# Side-chain swaps in a nanobody against an AraC/XylS-type protein

The target is an HTH araC/xylS-type domain-containing protein from Halomonas sulfidaeris.

Target sequence: MIRRYAASLPSNADGWLAGLRDPAVGRALRLLHRDCARHWTVAELAREAGMSRTILSERFTALLGIPPMSYLTSWRMQRAASLLSAGTATLAQITDEIGYESEASFSRAFKRMTGLSPAHWRQSARHR

Starting nanobody, numbered sequentially: EVQLVESGGGLVQAGGSLRLSCVASGITIGNGLMAWYRQPPGNERDWVATIKMRMTYYADSVKGRFTVSRDNAKNTLYLQMNSLEPEDTATYYCWDRSNNIWGQGTLVTVSS

Structure prediction before any mutation:
């Protein structure tokens, strides 16, 4: 069950495969994966990936099926799920590591995406 | 054989509704990312809507009018299209990102 949830989340392979088709989108993905806690804007990501904002949004979404900022949220939740499963980080530490402003907002986003609260996710991972 | 088969397209008047279906075979669609794209006549393929896990995402042009959903028991992705406009005229494709598989498309024509 935990493996099905993890397989639904983005992976580092997305960046490599995207880079084969569109190097600038691949660069954008690698930036998001590397610095997921950073308060990215589409404009900032586009600049660092070497594209205009409009072109990045269009090409990223066309290739990945999800807009750049939504992808970032999904990636942050994957990081959070991994940290929860590892069992050592507190919610406060996880919140800071993935760039969320509060534990409450993190918990709501996590439950919305996965269907489980962070506490339930950690408990389920131990029994899987 | 792995395939996605879209259906439900057709001719509809502006303001009308259609529901598109995308039936998967040879794979289980699960909670993975699946999406709808459309290709208007003479134009490039545009992103429309995405479902991943419990989350849905929409292009600005369809937000509030279109709803993506899936029924895992039927192995089917849906696109409910309401308040259709002539600009929604396109061939609609479903896509399963995990397997990088596209359907054949279903034509939607919205008359004014």
């Amino acid at each position: 069950m935990i493996r099905r949830y993890a397989a639904s989340l983005p992976s580092n392979a997305d960046g490599w495969l995207a880079g084969l088709r569109d190097p600038a989108v691949g660069r954008a993905l690698r930036l998001l994966h590397r610095d997921c806690a950073r308060h990215w804007t589409v404009a900032e990501l586009a600049r660092e990936a070497g594209m205009s904002r409009t072109i990045l949004s269009e090409r990223f979404t066309a290739l990945l099926g999800i807009p750049p900022m939504s992808y970032l949220t999904s990636w942050r939740m994957q990081r959070a799920a991994s940290l929860l499963s590892a069992g050592t980080a507190t919610l406060a530490q996880i919140t800071d590591e993935i760039g969320y402003e509060s534990e409450a907002s993190f918990s709501r986003a996590f439950k919305r995406m996965t269907g489980l609260s962070p506490a339930h996710w950690r408990q389920s991972a131990r029994h899987r | 054989e792995v395939q996605l088969v879209e259906s439900g397209g057709g001719l509809v008047q502006a303001g009308g509704s259609l529901r598109l279906s995308c039936v998967a075979s040879g794979i289980t669609i699960g909670n993975g990312l699946m999406a709808w794209y459309r290709q208007p006549p003479g134009n490039e393929r545009d992103w429309v809507a995405t479902i991943k896990m419990r989350m849905t995402y929409y292009a600005d042009s369809v937000k509030g009018r279109f709803t993506v959903s899936r029924d895992n028991a039927k192995n089917t992705l849906y696109l409910q299209m309401n308040s259709l406009e002539p600009e929604d005229t396109a061939t609609y494709y479903c896509w399963d990102r995990s397997n990088n598989i596209w359907g054949q498309g279903t034509l939607v024509t919205v008359s004014s």

Every structure and every effect on binding described here comes from computation rather than experiment.

## 1. M to V at position 34

The binder's M34, in CDR1, has no lasting contact with the target. This variant's affinity is estimated to be far higher than that of the starting design, and it becomes the working design.

V34 makes no lasting contact either, so the effect is probably indirect. Elsewhere, the binder's W47 gains a hydrogen bond to the target's G65 backbone, and its R54 settles against target M113 and T114. Binder K52 and M53 lose their contacts with target S8 and Y5, respectively.

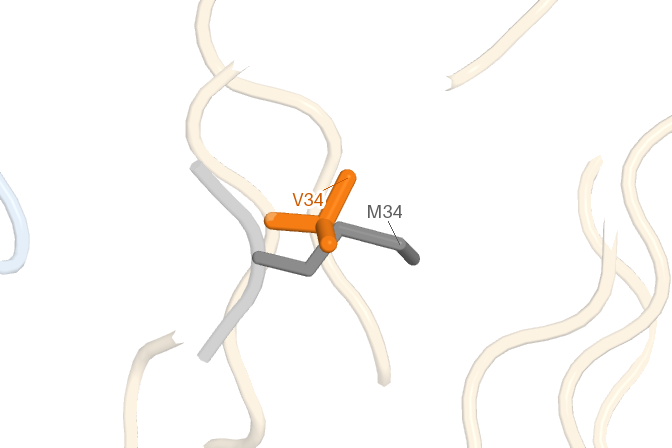
M to V at position 34, with no target residue near enough to draw; close-ups show old side chains in gray, new ones in orange and target residues in blue. These views use one predicted model apiece and draw its polar contacts as dashes; a bond that most other predictions lack is treated as absent in the text.

## 2. I to Y at position 27

I27, also in CDR1, does not consistently touch the target. The swap likely makes a looser binder than the working design and is dropped. Y27 forms no stable contact either, leaving the decline unexplained.

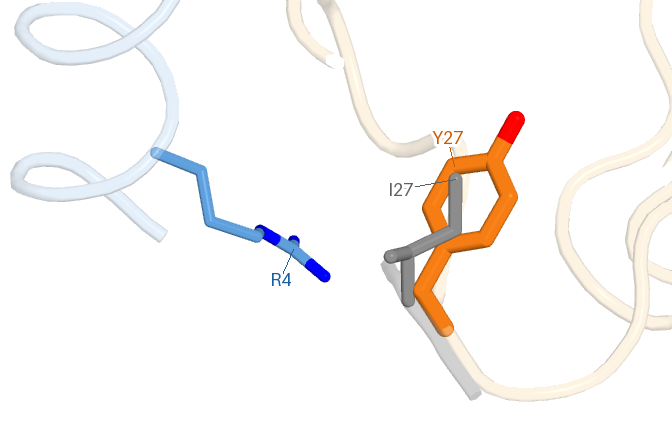
I to Y at position 27, with target R4.

## 3. Y to F at position 57

In CDR2, Y57 rests against the target's I66 and S70. In the prediction, this change seems to hurt badly.

The variant cannot be placed reliably on the target. Phenylalanine lacks only the hydroxyl, which suggests that this group matters, although no hydrogen bond from Y57 is evident.

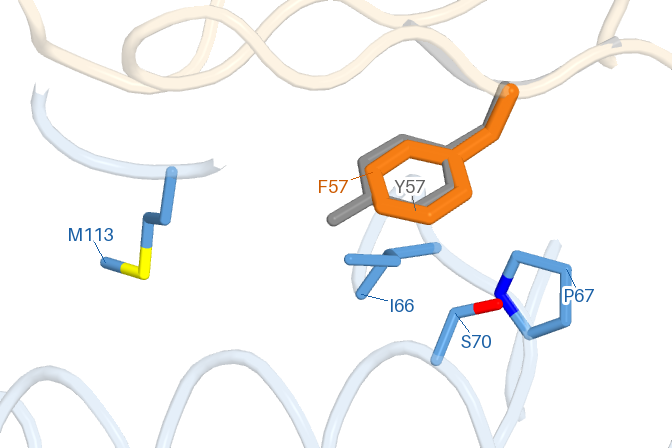
Y to F at position 57, with target I66, P67, S70 and M113.

## 4. L to I at position 33

L33, in CDR1, lies against the target's loop residues G65 and I66. With isoleucine present, the binder's hold is expected to loosen sharply.

No dependable binding arrangement emerges. Isoleucine matches leucine in size and hydrophobicity but branches closer to the backbone, so shape appears to matter here.

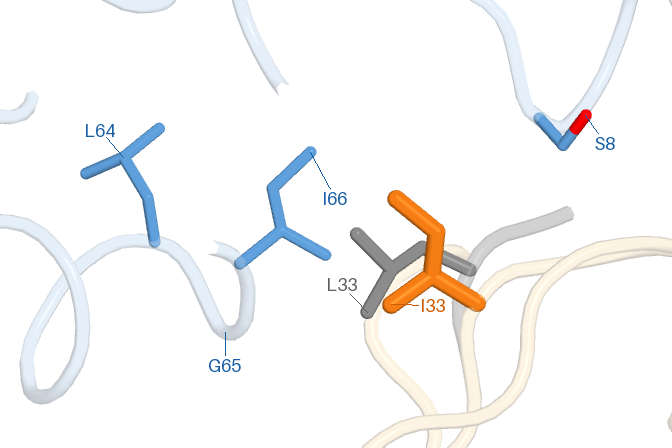
L to I at position 33, with target S8, L64, G65 and I66.

## 5. Y to H at position 57

The working design still has Y57 against target I66 and S70. The model suggests that histidine leaves affinity much lower than before.

The binder's placement becomes uncertain. Neither this smaller polar ring nor phenylalanine substitutes for tyrosine, so the site may need both the ring and its hydroxyl.

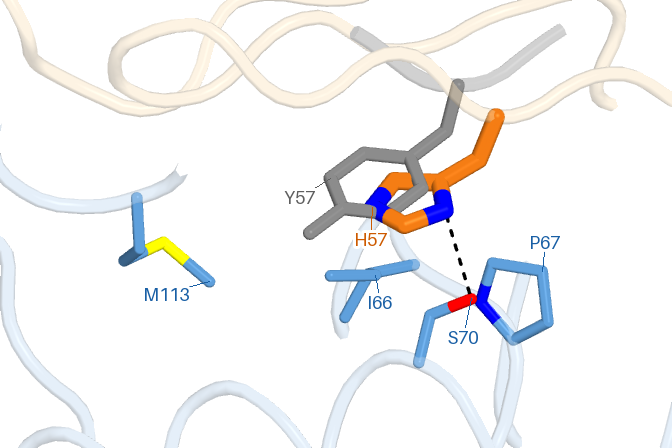
Y to H at position 57, with target I66, P67, S70 and M113.

## 6. R to F at position 97

R97, in CDR3, forms a salt bridge with the target's D14 and touches target L64, hydrogen-bonding to its backbone. The variant's estimated affinity is far below that of the working design.

No trustworthy complex is obtained. Phenylalanine has neither a charge nor a side-chain hydrogen-bond donor, and losing those interactions is the probable cause.

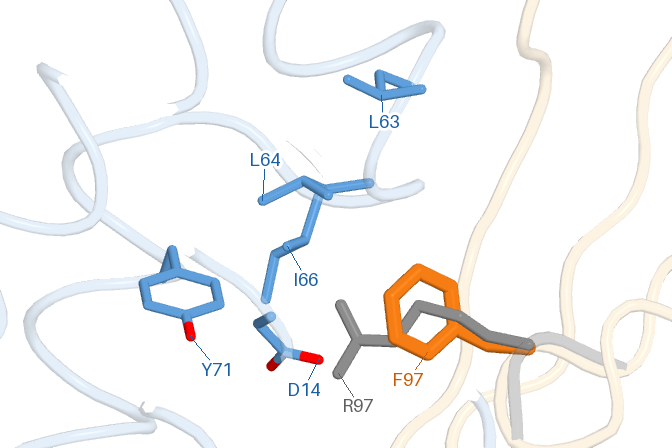
R to F at position 97, laid onto the earlier design's pose, with target D14, L63, L64, I66 and Y71.

## 7. L to R at position 33

The binder's L33 covers target G65 and I66. Arginine is predicted to make a much looser binder than the working design.

The variant finds no well-defined position on the target. A long, charged side chain is presumably a poor match for this nonpolar patch.

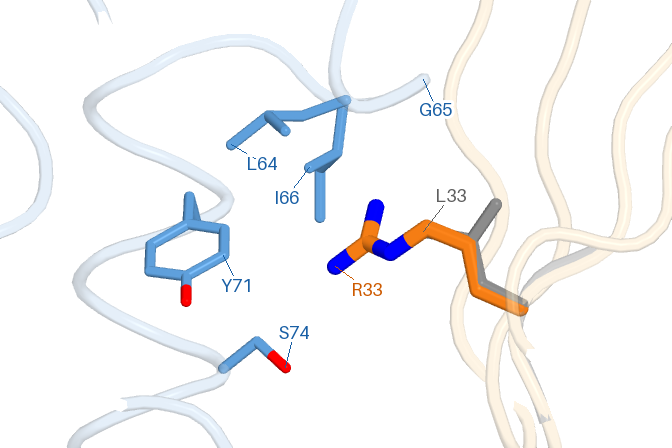
L to R at position 33, laid onto the earlier design's pose, with target L64, G65, I66, Y71 and S74.

## 8. L to F at position 33

This swap puts an aromatic ring where leucine meets target G65 and I66. The change seems to hurt predicted binding severely.

F33 touches the same residues, but binder T50 no longer nestles against target G65, and binder R54 loses target T114. The bulkier ring may keep its own contacts at the expense of others.

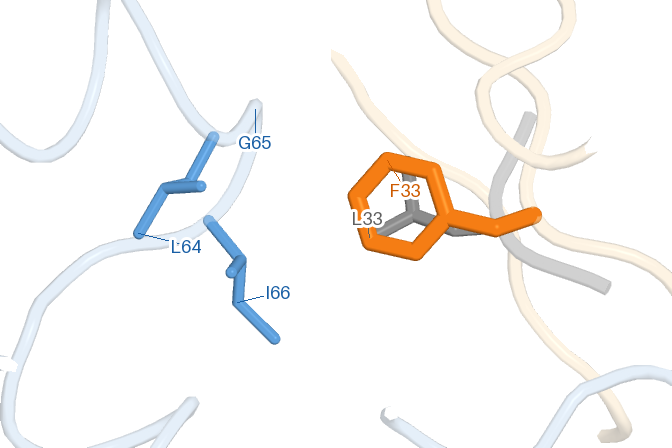
L to F at position 33, with target L64, G65 and I66.

## 9. M to W at position 53

M53, in CDR2, leans on the target's M113 and T114. With tryptophan in its place, the binder's hold is expected to stay about the same, and methionine is retained.

W53 keeps those contacts and reaches target W121, while neighbouring binder R54 loses target T114. There appears to be room for a large ring, with gain and loss perhaps cancelling.

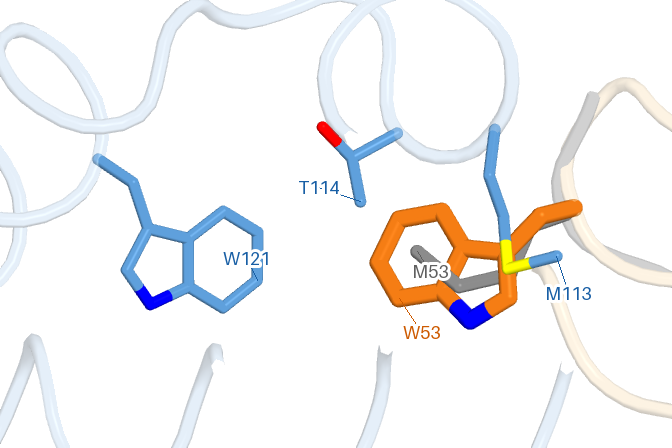
M to W at position 53, with target M113, T114 and W121.

## 10. K to D at position 52

K52, in CDR2, hydrogen-bonds to the target's S74 and Q78. The model suggests that aspartate leaves affinity higher than before, and the swap joins V34 in the working design.

D52 keeps the bond to S74 but gives up Q78, so added contacts do not account for the gain. A shorter, less flexible side chain or a negative charge may suit this spot, but the swap changes both at once.

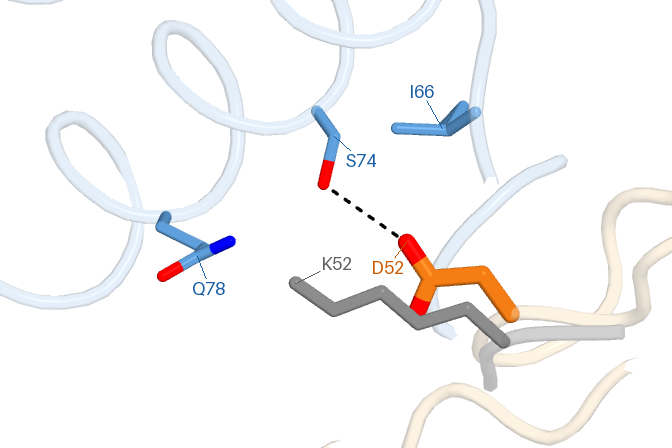
K to D at position 52, with target I66, S74 and Q78.

## 11. L to W at position 33

Tryptophan replaces the leucine that sits on target G65 and I66. This variant's affinity is estimated to be far lower than that of the working design.

The binder shifts, and W33 touches target I66 and Y71. The framework residue Y37 loses its hydrogen bonds to the backbone of target T61 and A62, along with its packing against A62. The large ring probably pushes the nanobody out of register.

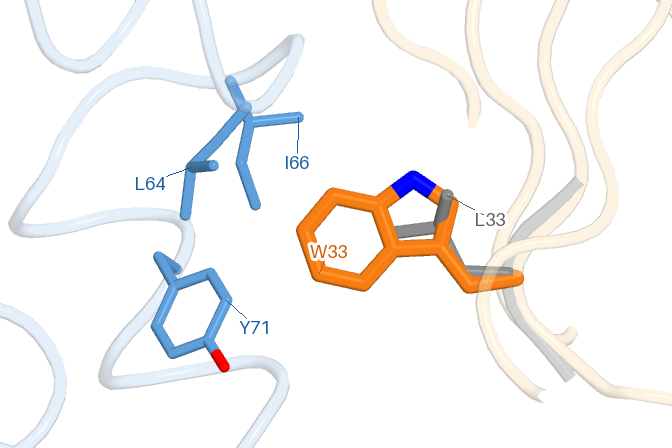
L to W at position 33, with the old binder laid onto the new pose and target L64, I66 and Y71 drawn.

## 12. T to N at position 50

T50, in CDR2, fits against the target's G65 and hydrogen-bonds to its backbone. Asparagine likely makes a far looser binder than the working design.

The modelled complex is too uncertain to interpret. Asparagine can also donate a hydrogen bond, but its longer reach may not suit such a close approach to the target's backbone.

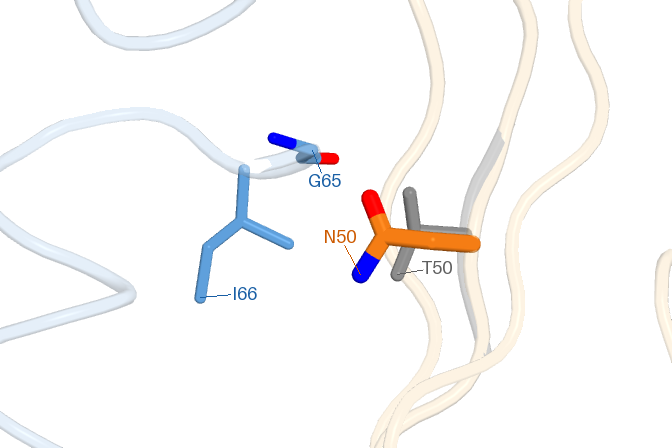
T to N at position 50, with target G65 and I66.

## 13. R to W at position 54

R54, in CDR2, lies along target M113, T114 and G115, with a backbone-to-backbone hydrogen bond to M113. The change seems to hurt greatly in the model.

No reliable arrangement is found. The backbone bond does not itself require arginine, so the rigid ring may be unable to follow this surface as a flexible chain does. The lost charge could also contribute.

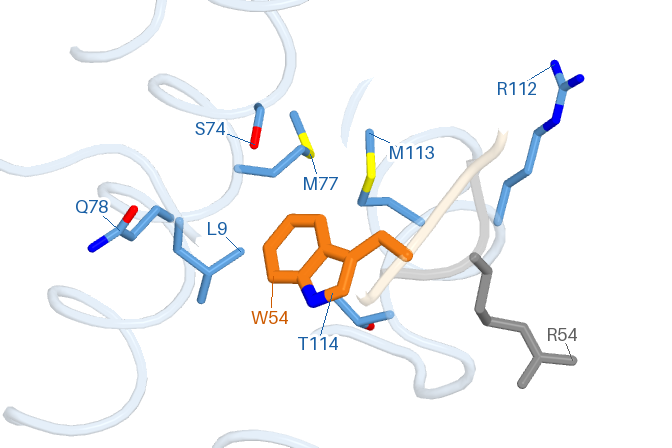
R to W at position 54, with target L9, S74, M77, Q78, R112, M113 and T114.

## 14. L to Y at position 33

Here tyrosine takes over from the leucine contacting target G65 and I66. With this swap, the binder's hold is expected to loosen greatly.

The nanobody binds in a different pose, with Y33 touching target Y71 and hydrogen-bonding to the L64 backbone. The new bond evidently does not compensate. Together, the swaps at this position suggest a site fitted closely to leucine's size and shape.

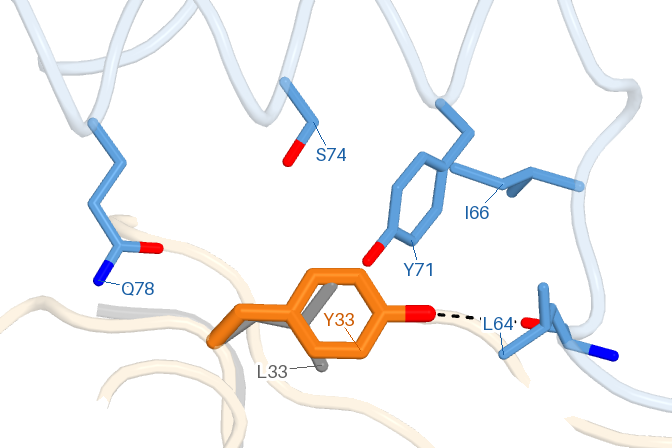
L to Y at position 33, with the old binder laid onto the new pose and target L64, I66, Y71, S74 and Q78 drawn.

## 15. I to V at position 101

I101, in CDR3, has no persistent target contact. The model suggests that valine leaves affinity roughly where it was, and the working design is unchanged. V101 also stays free of lasting contacts, so trimming a methyl group here probably matters little.

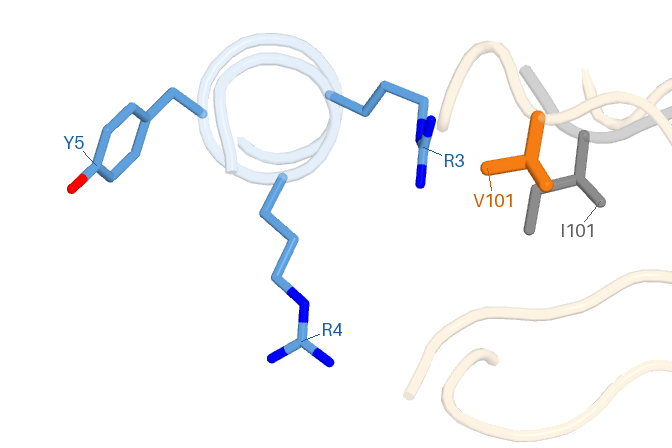
I to V at position 101, with target R3, R4 and Y5.

## 16. M to L at position 53

The binder's M53 touches target M113 and T114. The leucine variant's estimated affinity is close to that of the working design, and it is not adopted.

L53 touches target Y5 instead. Binder R54 gains a hydrogen bond to the target's R112 backbone, while binder L33 and W47 stop pressing against target G65. As with tryptophan, contacts are traded without net benefit, suggesting a tolerant position.

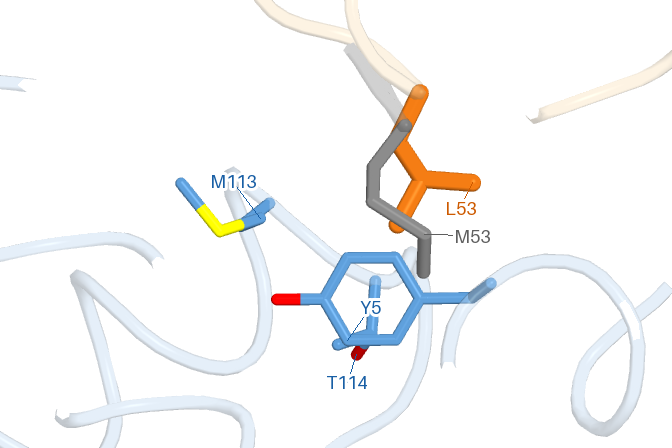
M to L at position 53, with target Y5, M113 and T114.

## What the target wants from a binder

The best design carries M to V at position 34 and K to D at position 52. Its interface is modelled with confidence, and its predicted binding is far stronger than that of the starting design.

Final sequence: EVQLVESGGGLVQAGGSLRLSCVASGITIGNGLVAWYRQPPGNERDWVATIDMRMTYYADSVKGRFTVSRDNAKNTLYLQMNSLEPEDTATYYCWDRSNNIWGQGTLVTVSS

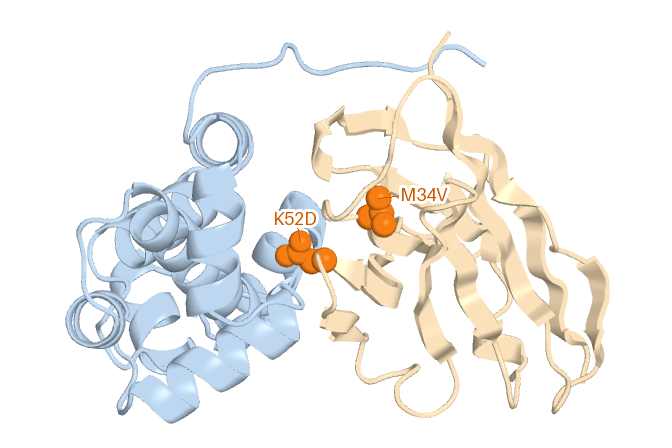
The final complex, with the target in pale blue, the binder in pale orange and the side chains that differ from the start as orange spheres.

The predictions favor a close fit around the target's G65–P67 loop and its flanking helices. On the binder, this means leucine at 33 against G65 and I66, threonine at 50 bonding to the G65 backbone, and tyrosine at 57 against I66 and S70. Binder Y37, W47 and W95 complete this surface, though none is varied here.

Around that core, the predictions favor arginine at 97 to pair with target D14, arginine at 54 along target M113–G115, and aspartate over lysine at 52 facing target S74. Binder M55, also untested, touches target R112 and M113. Valine is strongly preferred to methionine at 34, apparently indirectly, while position 53 accepts different hydrophobic side chains and 101 accepts valine.

The swaps to avoid, by these predictions, are aromatic rings in place of either arginine or I27, asparagine at 50, and added bulk, charge or altered branching at 33. Even the conservative replacements of L33 and Y57 carry a large predicted cost.